# Side-chain replacements in a minibinder for a Corynebacterium Nudix protein

The target is a Nudix hydrolase domain-containing protein from Corynebacterium.

Target sequence: MTYPDYPDQPGRNTVLRPETAPEWLRPLTETPDTEAIRRTLGVKPGVRPRPDKQAAVLMLFAGARDATALPADAGVLLTHRAPTMRTHSGQMAFPGGRIDATDDNVVDTALREAWEETGLRRDSVTPIAQLPEMHVRSNGYPVHPIIAYWDEPEELYPASEEETDDVFTASIEELADPASRLTVGWGPWRGPAFQVRGYVVWGFTGGLLASALATAGWEDEWDRDTVHDLSTVLAASRNNESMD

Starting binder sequence: GEEEIRERVREYAERFIKFAEKADEYEIDEEEREALKRAREEIKRRLKENGPEGLSRSGFSDSISYALYLFKNFLEDDEDDLKDEFYEYVRER

Computed backbone of the complex, before any changes:
């Protein structure tokens, strides 16, 4: 039995184990530079703060455990929200969702949601860090990003096709490539974005990913100054996102 | 009928105007605050000059579209019908 509490639910590994992190992930386990994160994500709560609707996301990294620097096989798990959803359709995201009353903590939330969305076995994962609480502009929810190492990577599939239609491990080397990176804009708003597999990773998820790359030192110089129109970029992508 | 739709679209736009009047009270960036103020003035002007028919999605600048997006995120979940009717109406124009 892989999950000790209930036959049809993931087990519990709700304690952060930063000492177990591969060397190349260690920068993400140290106290992050909160000001750098704030500059990238914008931490203001927006027009309607919703502190009663907290969420967690799982930033799950795979790659050679014994590597001393970013390995060529390093990747991060991403999902694509089904285009037929009423809200947030077509967005790229880390697995995650709202805190449930039965969760022990935000690590539990992140692992439970990842299992529900992708079938990720939580016994294949070691949580290693928690980034500072951040606020999603689109809904005002406080979000707790959980960083984890995937000890036993496996191919995953969408477990709830009404919510998710693609699940894959994106290459960190590809995401870090300056050719994959751009700044997108919409009216007064600007943010970092990534192109991967024809998708565009932007918004909250794009900001988190950019923060992780910067914190870990996994980026080269890229053109931050050219602002690409968000709607044009999305129209050319596989996201199939509805802005209106 | 169509008159009822026009009145609900007007209602949504007027609620946006009231929301944007409080731009200085929200914890948002200065550029976002200015976008709310400009969108308020423009939506008010269009309603005064043309009624709901003056509200066209194709005629919205990105700044107005973003301001309306902030308002959409301000609304309660049970207000989805009014919001959806507004966007359907302005998209068709």

Every structure and binding outcome here is predicted by computation; none is measured in a laboratory.

## Contacts from helices 2 and 3 and nearby loops

Glu32→Gln is likely a large setback relative to the starting binder. Glu32, on the binder's helix 2, forms a salt bridge with target Arg137. Glutamine has nearly the same shape but no charge, and the variant finds no reliable placement on the target, which suggests that the charge matters. The starting binder remains the template, the best design so far, on which each new variant is built.

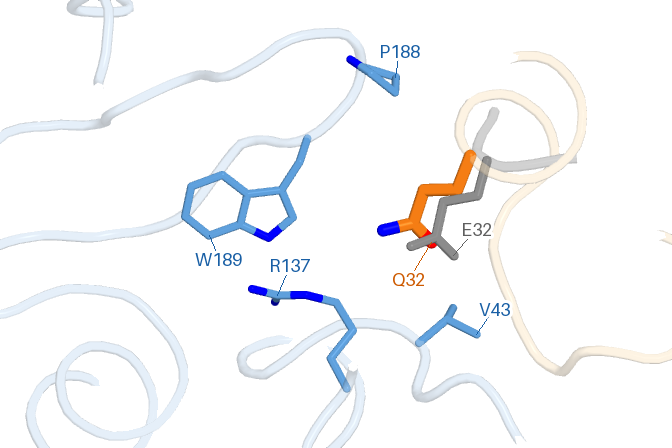
Glu32→Gln, with the old side chain gray, the new one orange, and target Val43, Arg137, Pro188 and Trp189 blue. Dashes in these pictures mark polar contacts in a single prediction; the discussion ignores those that don't recur across predictions.

Predicted affinity for Arg57→Tyr + Glu76→Trp is compromised. Both positions lie in binder loops. Tyr57 keeps arginine's contact with target Asp244 and adds a hydrogen bond to the backbone of target Met243. Trp76, however, gives up a salt bridge to target Arg48 and finds no lasting partner. Elsewhere, binder Glu32 gains contact with target Pro188, while binder Phe74 leaves target Val47. Losing the charge pair may explain the cost, but either replacement could be responsible.

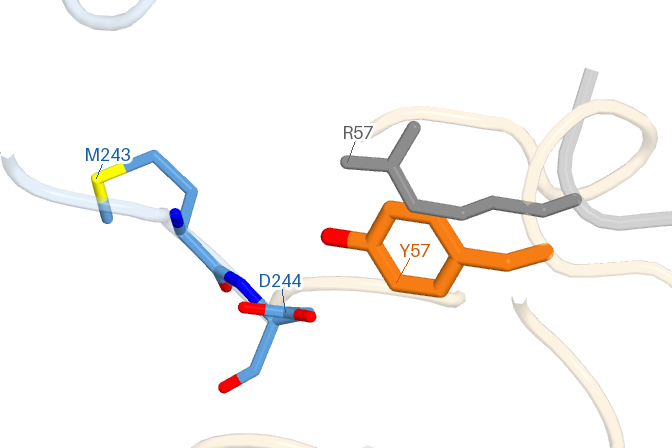
Arg57→Tyr beside target Met243 and Asp244.

Against the target, the Phe74→Leu variant is predicted to perform worse than the template. Phe74, on helix 3, rests against target Val47 and hydrogen-bonds through its backbone to target Arg48. Leucine keeps only the Val47 contact. The binder shifts, its Phe19 and Tyr26 leave Val47, and its Glu76 loses the Arg48 salt bridge. The broad aromatic ring may help position these other residues.

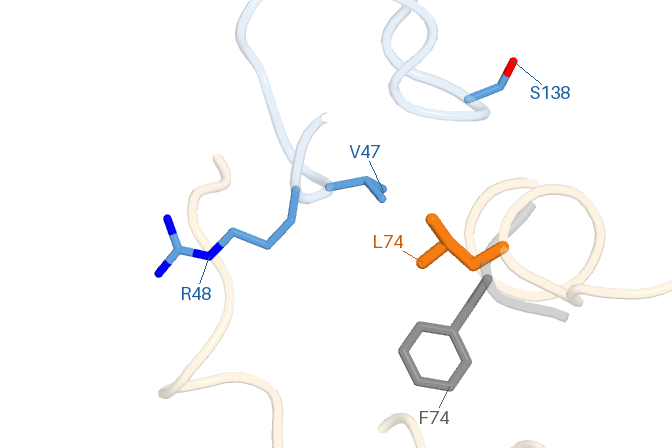
Phe74→Leu with target Val47, Arg48 and Ser138.

The modelled interface after Tyr69→Leu is far less stable. In the template, this helix 3 tyrosine lies against target Ser138 and Trp186; with leucine, no convincing complex emerges. Leucine is hydrophobic too, so the site probably calls for something more particular, such as tyrosine's reach or flat ring.

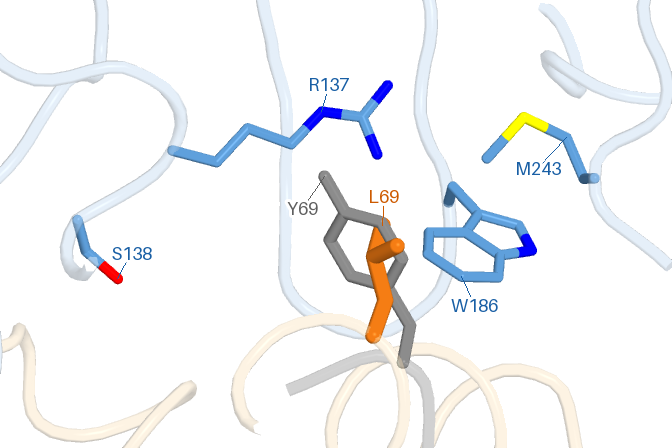
Tyr69→Leu among target Arg137, Ser138, Trp186 and Met243.

## The loop after helix 1 and the starts of helices 2 and 4

When you put Glu27→Tyr into the binder, predicted affinity for the target rises. Glu27, in the loop after helix 1, touches target Pro45 and makes a backbone-to-backbone hydrogen bond with target Gly46. With tyrosine, the binder settles differently. The new side chain nestles among target Val43, Val47, His135 and Gly140 and hydrogen-bonds to His135, while its backbone pairs with that of target Ser138. A ring with a polar tip seems well suited to this partly nonpolar patch.

Binder Tyr26 and Ile28 now meet Ser138 too, binder Phe19 and Tyr26 leave Val47, and binder Asp29 moves its salt bridge from target Lys44 to Arg137. This variant becomes the template.

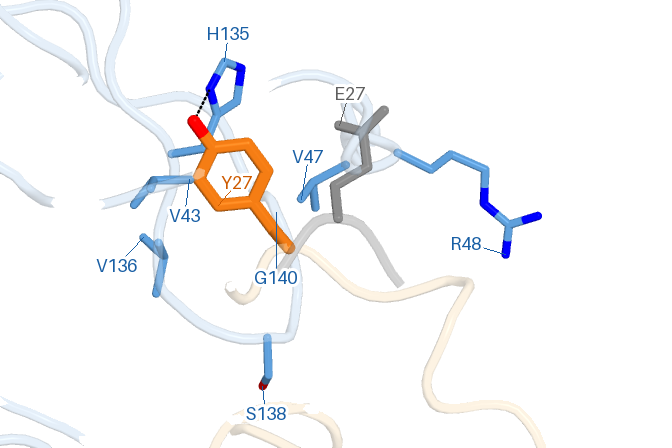
Glu27→Tyr, with the old binder laid onto the new pose, near target Val43, Val47, His135, Ser138 and Gly140.

Think of Glu31→Leu + Asp77→Leu as a large downgrade to predicted binding. In the template, Glu31 on helix 2 only grazes target Pro188, and Asp77 on helix 4 only grazes target Arg98. Yet the variant has no dependable bound arrangement. Such faint contacts do not explain so large a loss, and neither replacement is tested alone.

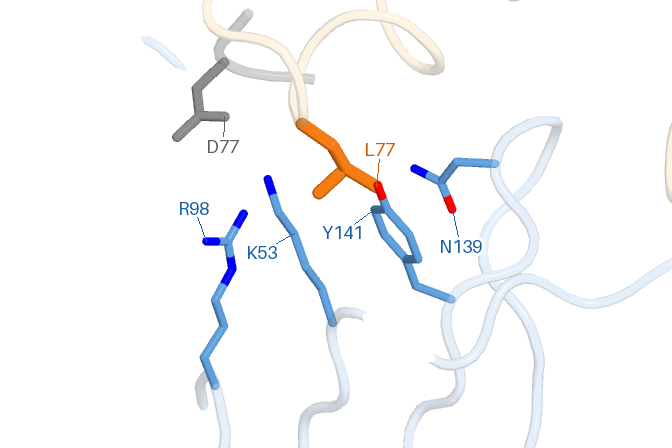
Asp77→Leu, with the variant laid onto the template's pose, near target Lys53, Arg98, Asn139 and Tyr141.

## Helices 1 and 3 and the target's surface around Trp186 and Ser138

Asp62→Ser is likely a wash. Asp62, on helix 3, touches target Trp186 but sits close to the like charge of target Asp229. Serine removes that charge and hydrogen-bonds to the backbone of target Gly187, while binder Ser65 gains a hydrogen bond to Trp186. Meanwhile, binder Tyr27 loses its hydrogen bonds to target His135 and Ser138, and binder Tyr26 leaves Ser138. Gains and losses may cancel, and the template keeps Asp62.

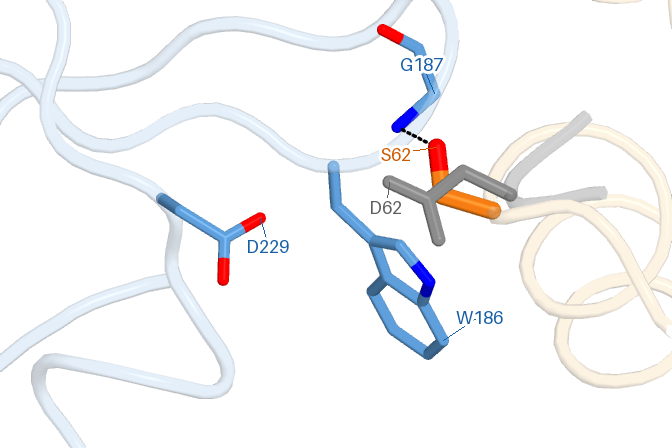
Asp62→Ser beside target Trp186, Gly187 and Asp229.

Predicted affinity for Tyr69→Leu, now tried on the template carrying Tyr27, is severely compromised. Here Tyr69 leans on target Trp186 alone, and the leucine variant again cannot be placed with confidence. The same result in both backgrounds strengthens the inference that this aromatic contact is important.

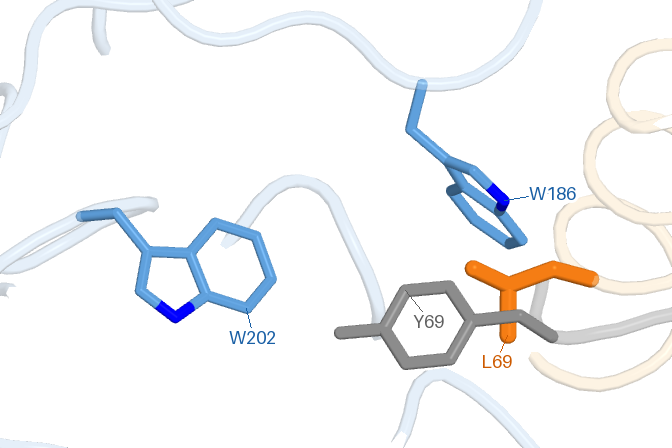
Tyr69→Leu beside target Trp186 and Trp202.

Against the target, the Lys18→Glu variant is expected to perform on par with the template. Neither side chain at this helix 1 position makes a persistent contact with the target, which probably explains why even a charge reversal is tolerated. Lys18 stays.

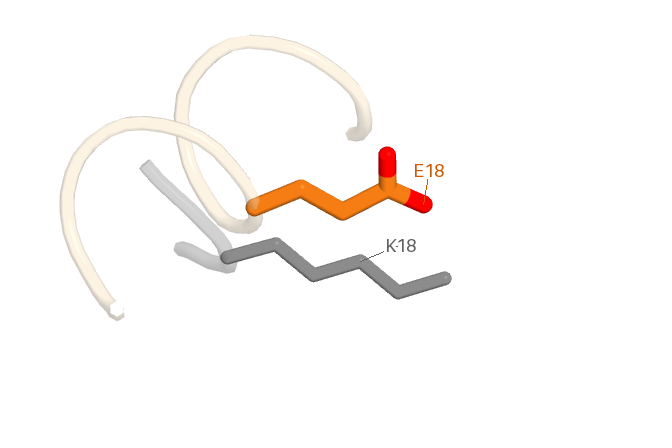
Lys18→Glu, with no target residue close enough to be drawn.

The modelled interface after Tyr27→Val is less stable. Short, branched valine merely brushes target Gly46 and Val47, where tyrosine also reaches target Val43, His135 and Gly140. Binder residues 24 to 26 gain backbone hydrogen bonds to target Arg48, but target Ser138 loses its packing with binder Tyr26 and Ile28 and its hydrogen bonds with binder positions 27 and 70. Hydrophobic character alone seems insufficient without the size to span this patch.

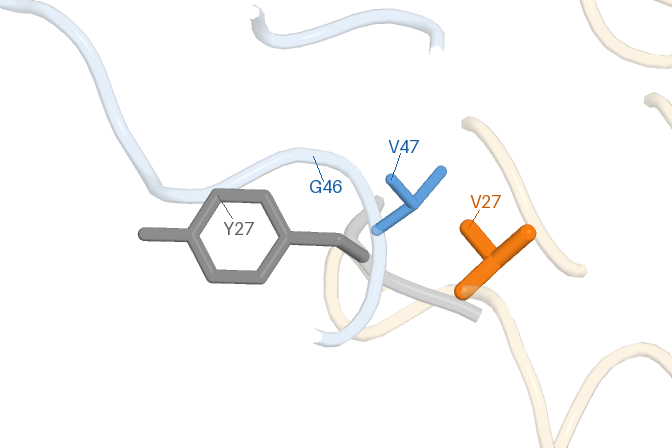
Tyr27→Val, with the old binder laid onto the new pose, beside target Gly46 and Val47.

When you put Glu25→Asp + Asp62→Ile into the binder, predicted affinity falls sharply. Glu25, on helix 1, has only a glancing contact with target Arg48, and aspartate shortens it. Isoleucine places a branched, nonpolar group at the position facing target Trp186. No trustworthy complex results. Since serine is tolerated at 62, losing that charge is an unlikely explanation by itself; isoleucine's bulk, the replacement at 25, or both may be responsible.

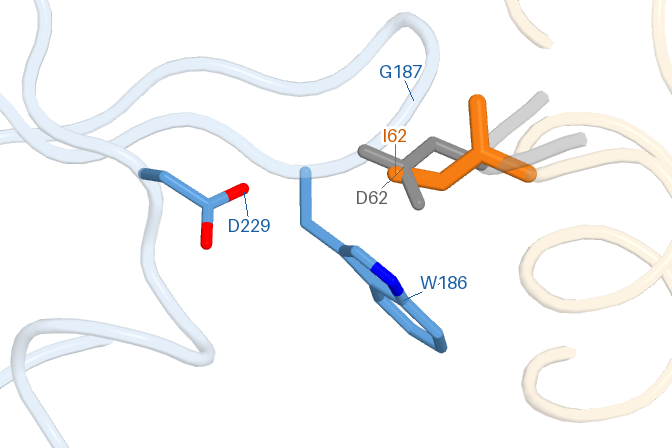
Asp62→Ile with target Trp186, Gly187 and Asp229.

Think of Leu70→Ala as a large downgrade to expected binding. Leu70, on helix 3, presses against target Ser138 and hydrogen-bonds to it through its backbone. Alanine hardly reaches that serine. Binder Tyr69 picks up target Met243, but binder Tyr26 leaves Ser138, and binder Tyr27 loses its contact with target Val43 and its hydrogen bond to target His135. Alanine has the same backbone groups as leucine, so the larger side chain probably maintains the geometry that the backbone bond needs.

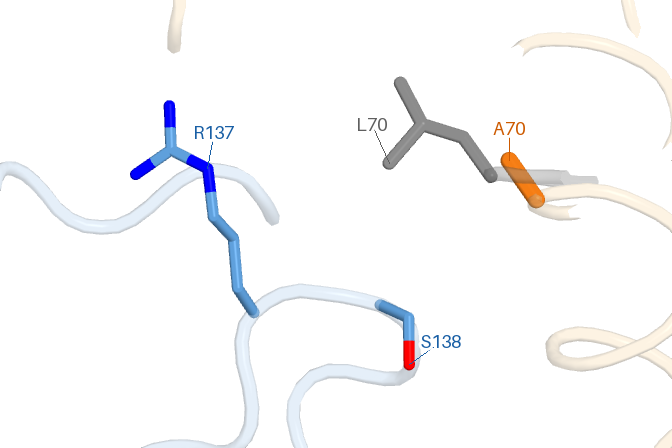
Leu70→Ala beside target Arg137 and Ser138.

Glu31→Asp + Tyr66→Leu is likely a major setback. Binder Glu31 only skims target Pro188, whereas Tyr66, on helix 3, fits against target Trp186, Pro188 and Trp189. The variant has no well-defined docking position. Tryptophan and proline rings make good partners for an aromatic face, so the loss of Tyr66 is the stronger suspect, although this pair does not isolate it.

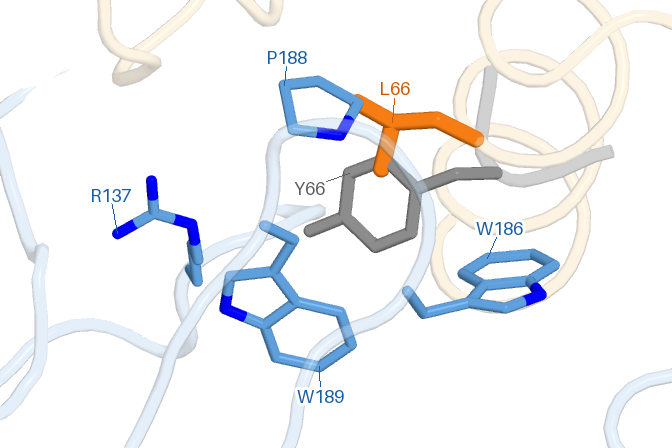
Tyr66→Leu among target Arg137, Trp186, Pro188 and Trp189.

Predicted affinity for Asn73→Gln is essentially unaltered. This helix 3 position hydrogen-bonds to target Asn139 through its backbone, and the longer glutamine preserves that bond. Binder Asp29 loses its salt bridge to target Arg137 at no evident cost, suggesting that this pair is dispensable. The template keeps Asn73.

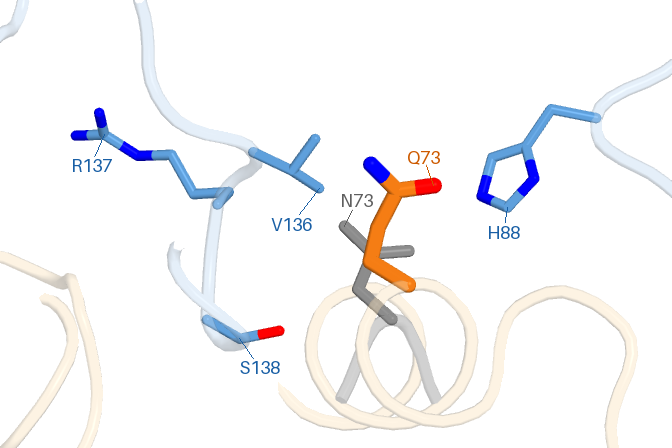
Asn73→Gln near target His88, Val136, Arg137 and Ser138.

## The target's loops at Arg86, Ser138 and Pro188

Against the target, the Ser63→Asn + Asp80→Leu variant is predicted to perform better than the template. Position 63, on helix 3, stays at the fringe of target Gly187 and Pro188. On helix 4, Asp80 touches target Arg86, whereas Leu80 lies against both Arg86 and neighbouring Thr87 and adds a hydrogen bond from its backbone to Arg86. Arginine's hydrocarbon stem and threonine's methyl group offer nonpolar surface that may suit leucine.

Farther away, binder Tyr27 gains contact with target Lys44 and Pro45 and a hydrogen bond to the backbone of target Gly46. Binder Asp29, Phe74 and Glu76 lose contacts with target Lys44, Arg50 and Arg98, respectively. The local changes point toward Leu80, but neither replacement can be credited alone. Both pass into the template.

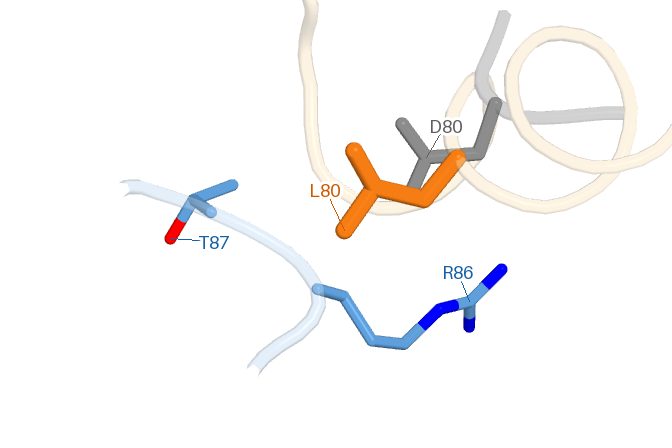
Asp80→Leu beside target Arg86 and Thr87.

The modelled interface after Tyr27→Gln + Tyr69→Ile is far less stable. In the template, Tyr27 spans target Val43 through Gly46 as well as His135, Ser138 and Gly140, while binder Tyr69 meets target Trp186. Without these rings, the binder has no credible placement. This agrees with the earlier single replacements at both positions, although each one's share is unknown.

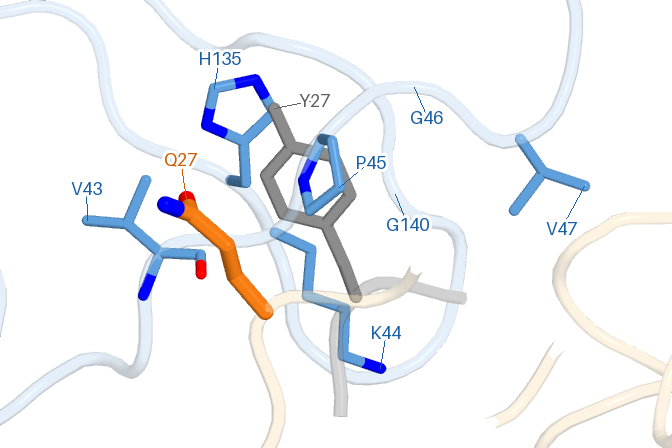
Tyr27→Gln near target Val43 through Val47, His135 and Gly140.

When you put Ala35→Val + Phe74→Ile into the binder, predicted affinity falls steeply. Ala35, on helix 2, sits against target Pro188, and binder Phe74 now contacts target Ser138 and Asn139. How the variant would dock is left uncertain. Valine may crowd the proline, isoleucine lacks the aromatic face, and both branch close to the backbone, which helices tend to disfavor. Any of these could contribute, and the template is unchanged.

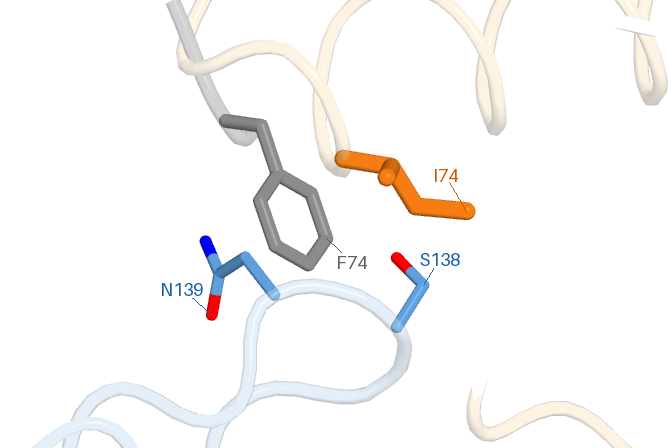
Phe74→Ile beside target Ser138 and Asn139.

## The interface as a whole

The best design carries Glu27→Tyr + Ser63→Asn + Asp80→Leu. It is predicted to bind far better than the starting binder, with a confidently modelled interface.

Final binder sequence: GEEEIRERVREYAERFIKFAEKADEYYIDEEEREALKRAREEIKRRLKENGPEGLSRSGFSDNISYALYLFKNFLEDDELDLKDEFYEYVRER

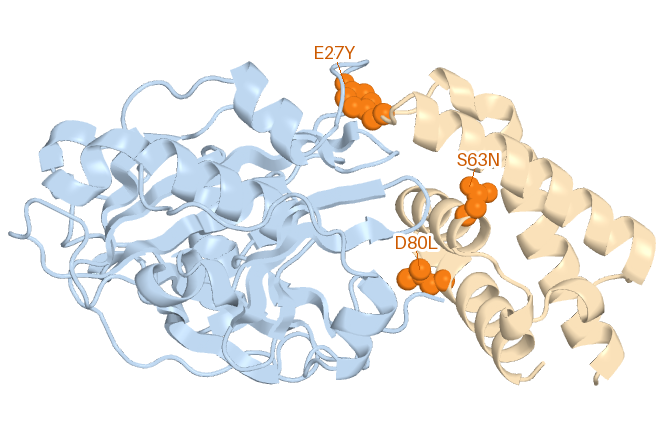
The final complex, with the target pale blue, the binder pale orange, and side chains that differ from the start as orange spheres.

The predictions favor a binder with aromatic rings at its main contacts: Tyr27 between the target's Val43 loop and His135, Tyr69 against target Trp186, and Phe74 beside target Ser138 and Asn139. They also favor leucine's bulk at binder position 70, against target Ser138, and a negative charge at 32, opposite target Arg137.

Paired replacements give more tentative support to binder Tyr66 against target Trp186, Pro188 and Trp189, a small Ala35 against Pro188, and Leu80, accompanied by Asn63, against target Arg86 and Thr87. In the final model, binder Asp81 and Asp84 supply the negative charge for Arg86, while binder Arg57 and Glu76 pair with target Asp244 and Lys53, respectively.

The binder tolerates Glu18, Ser62 or Gln73 with no predicted gain. The predictions argue against trading the interface rings for aliphatic side chains, shrinking Leu70 or neutralizing Glu32. They also caution against swapping lightly contacting acidic residues for hydrophobic ones, as at binder positions 31 and 77 together.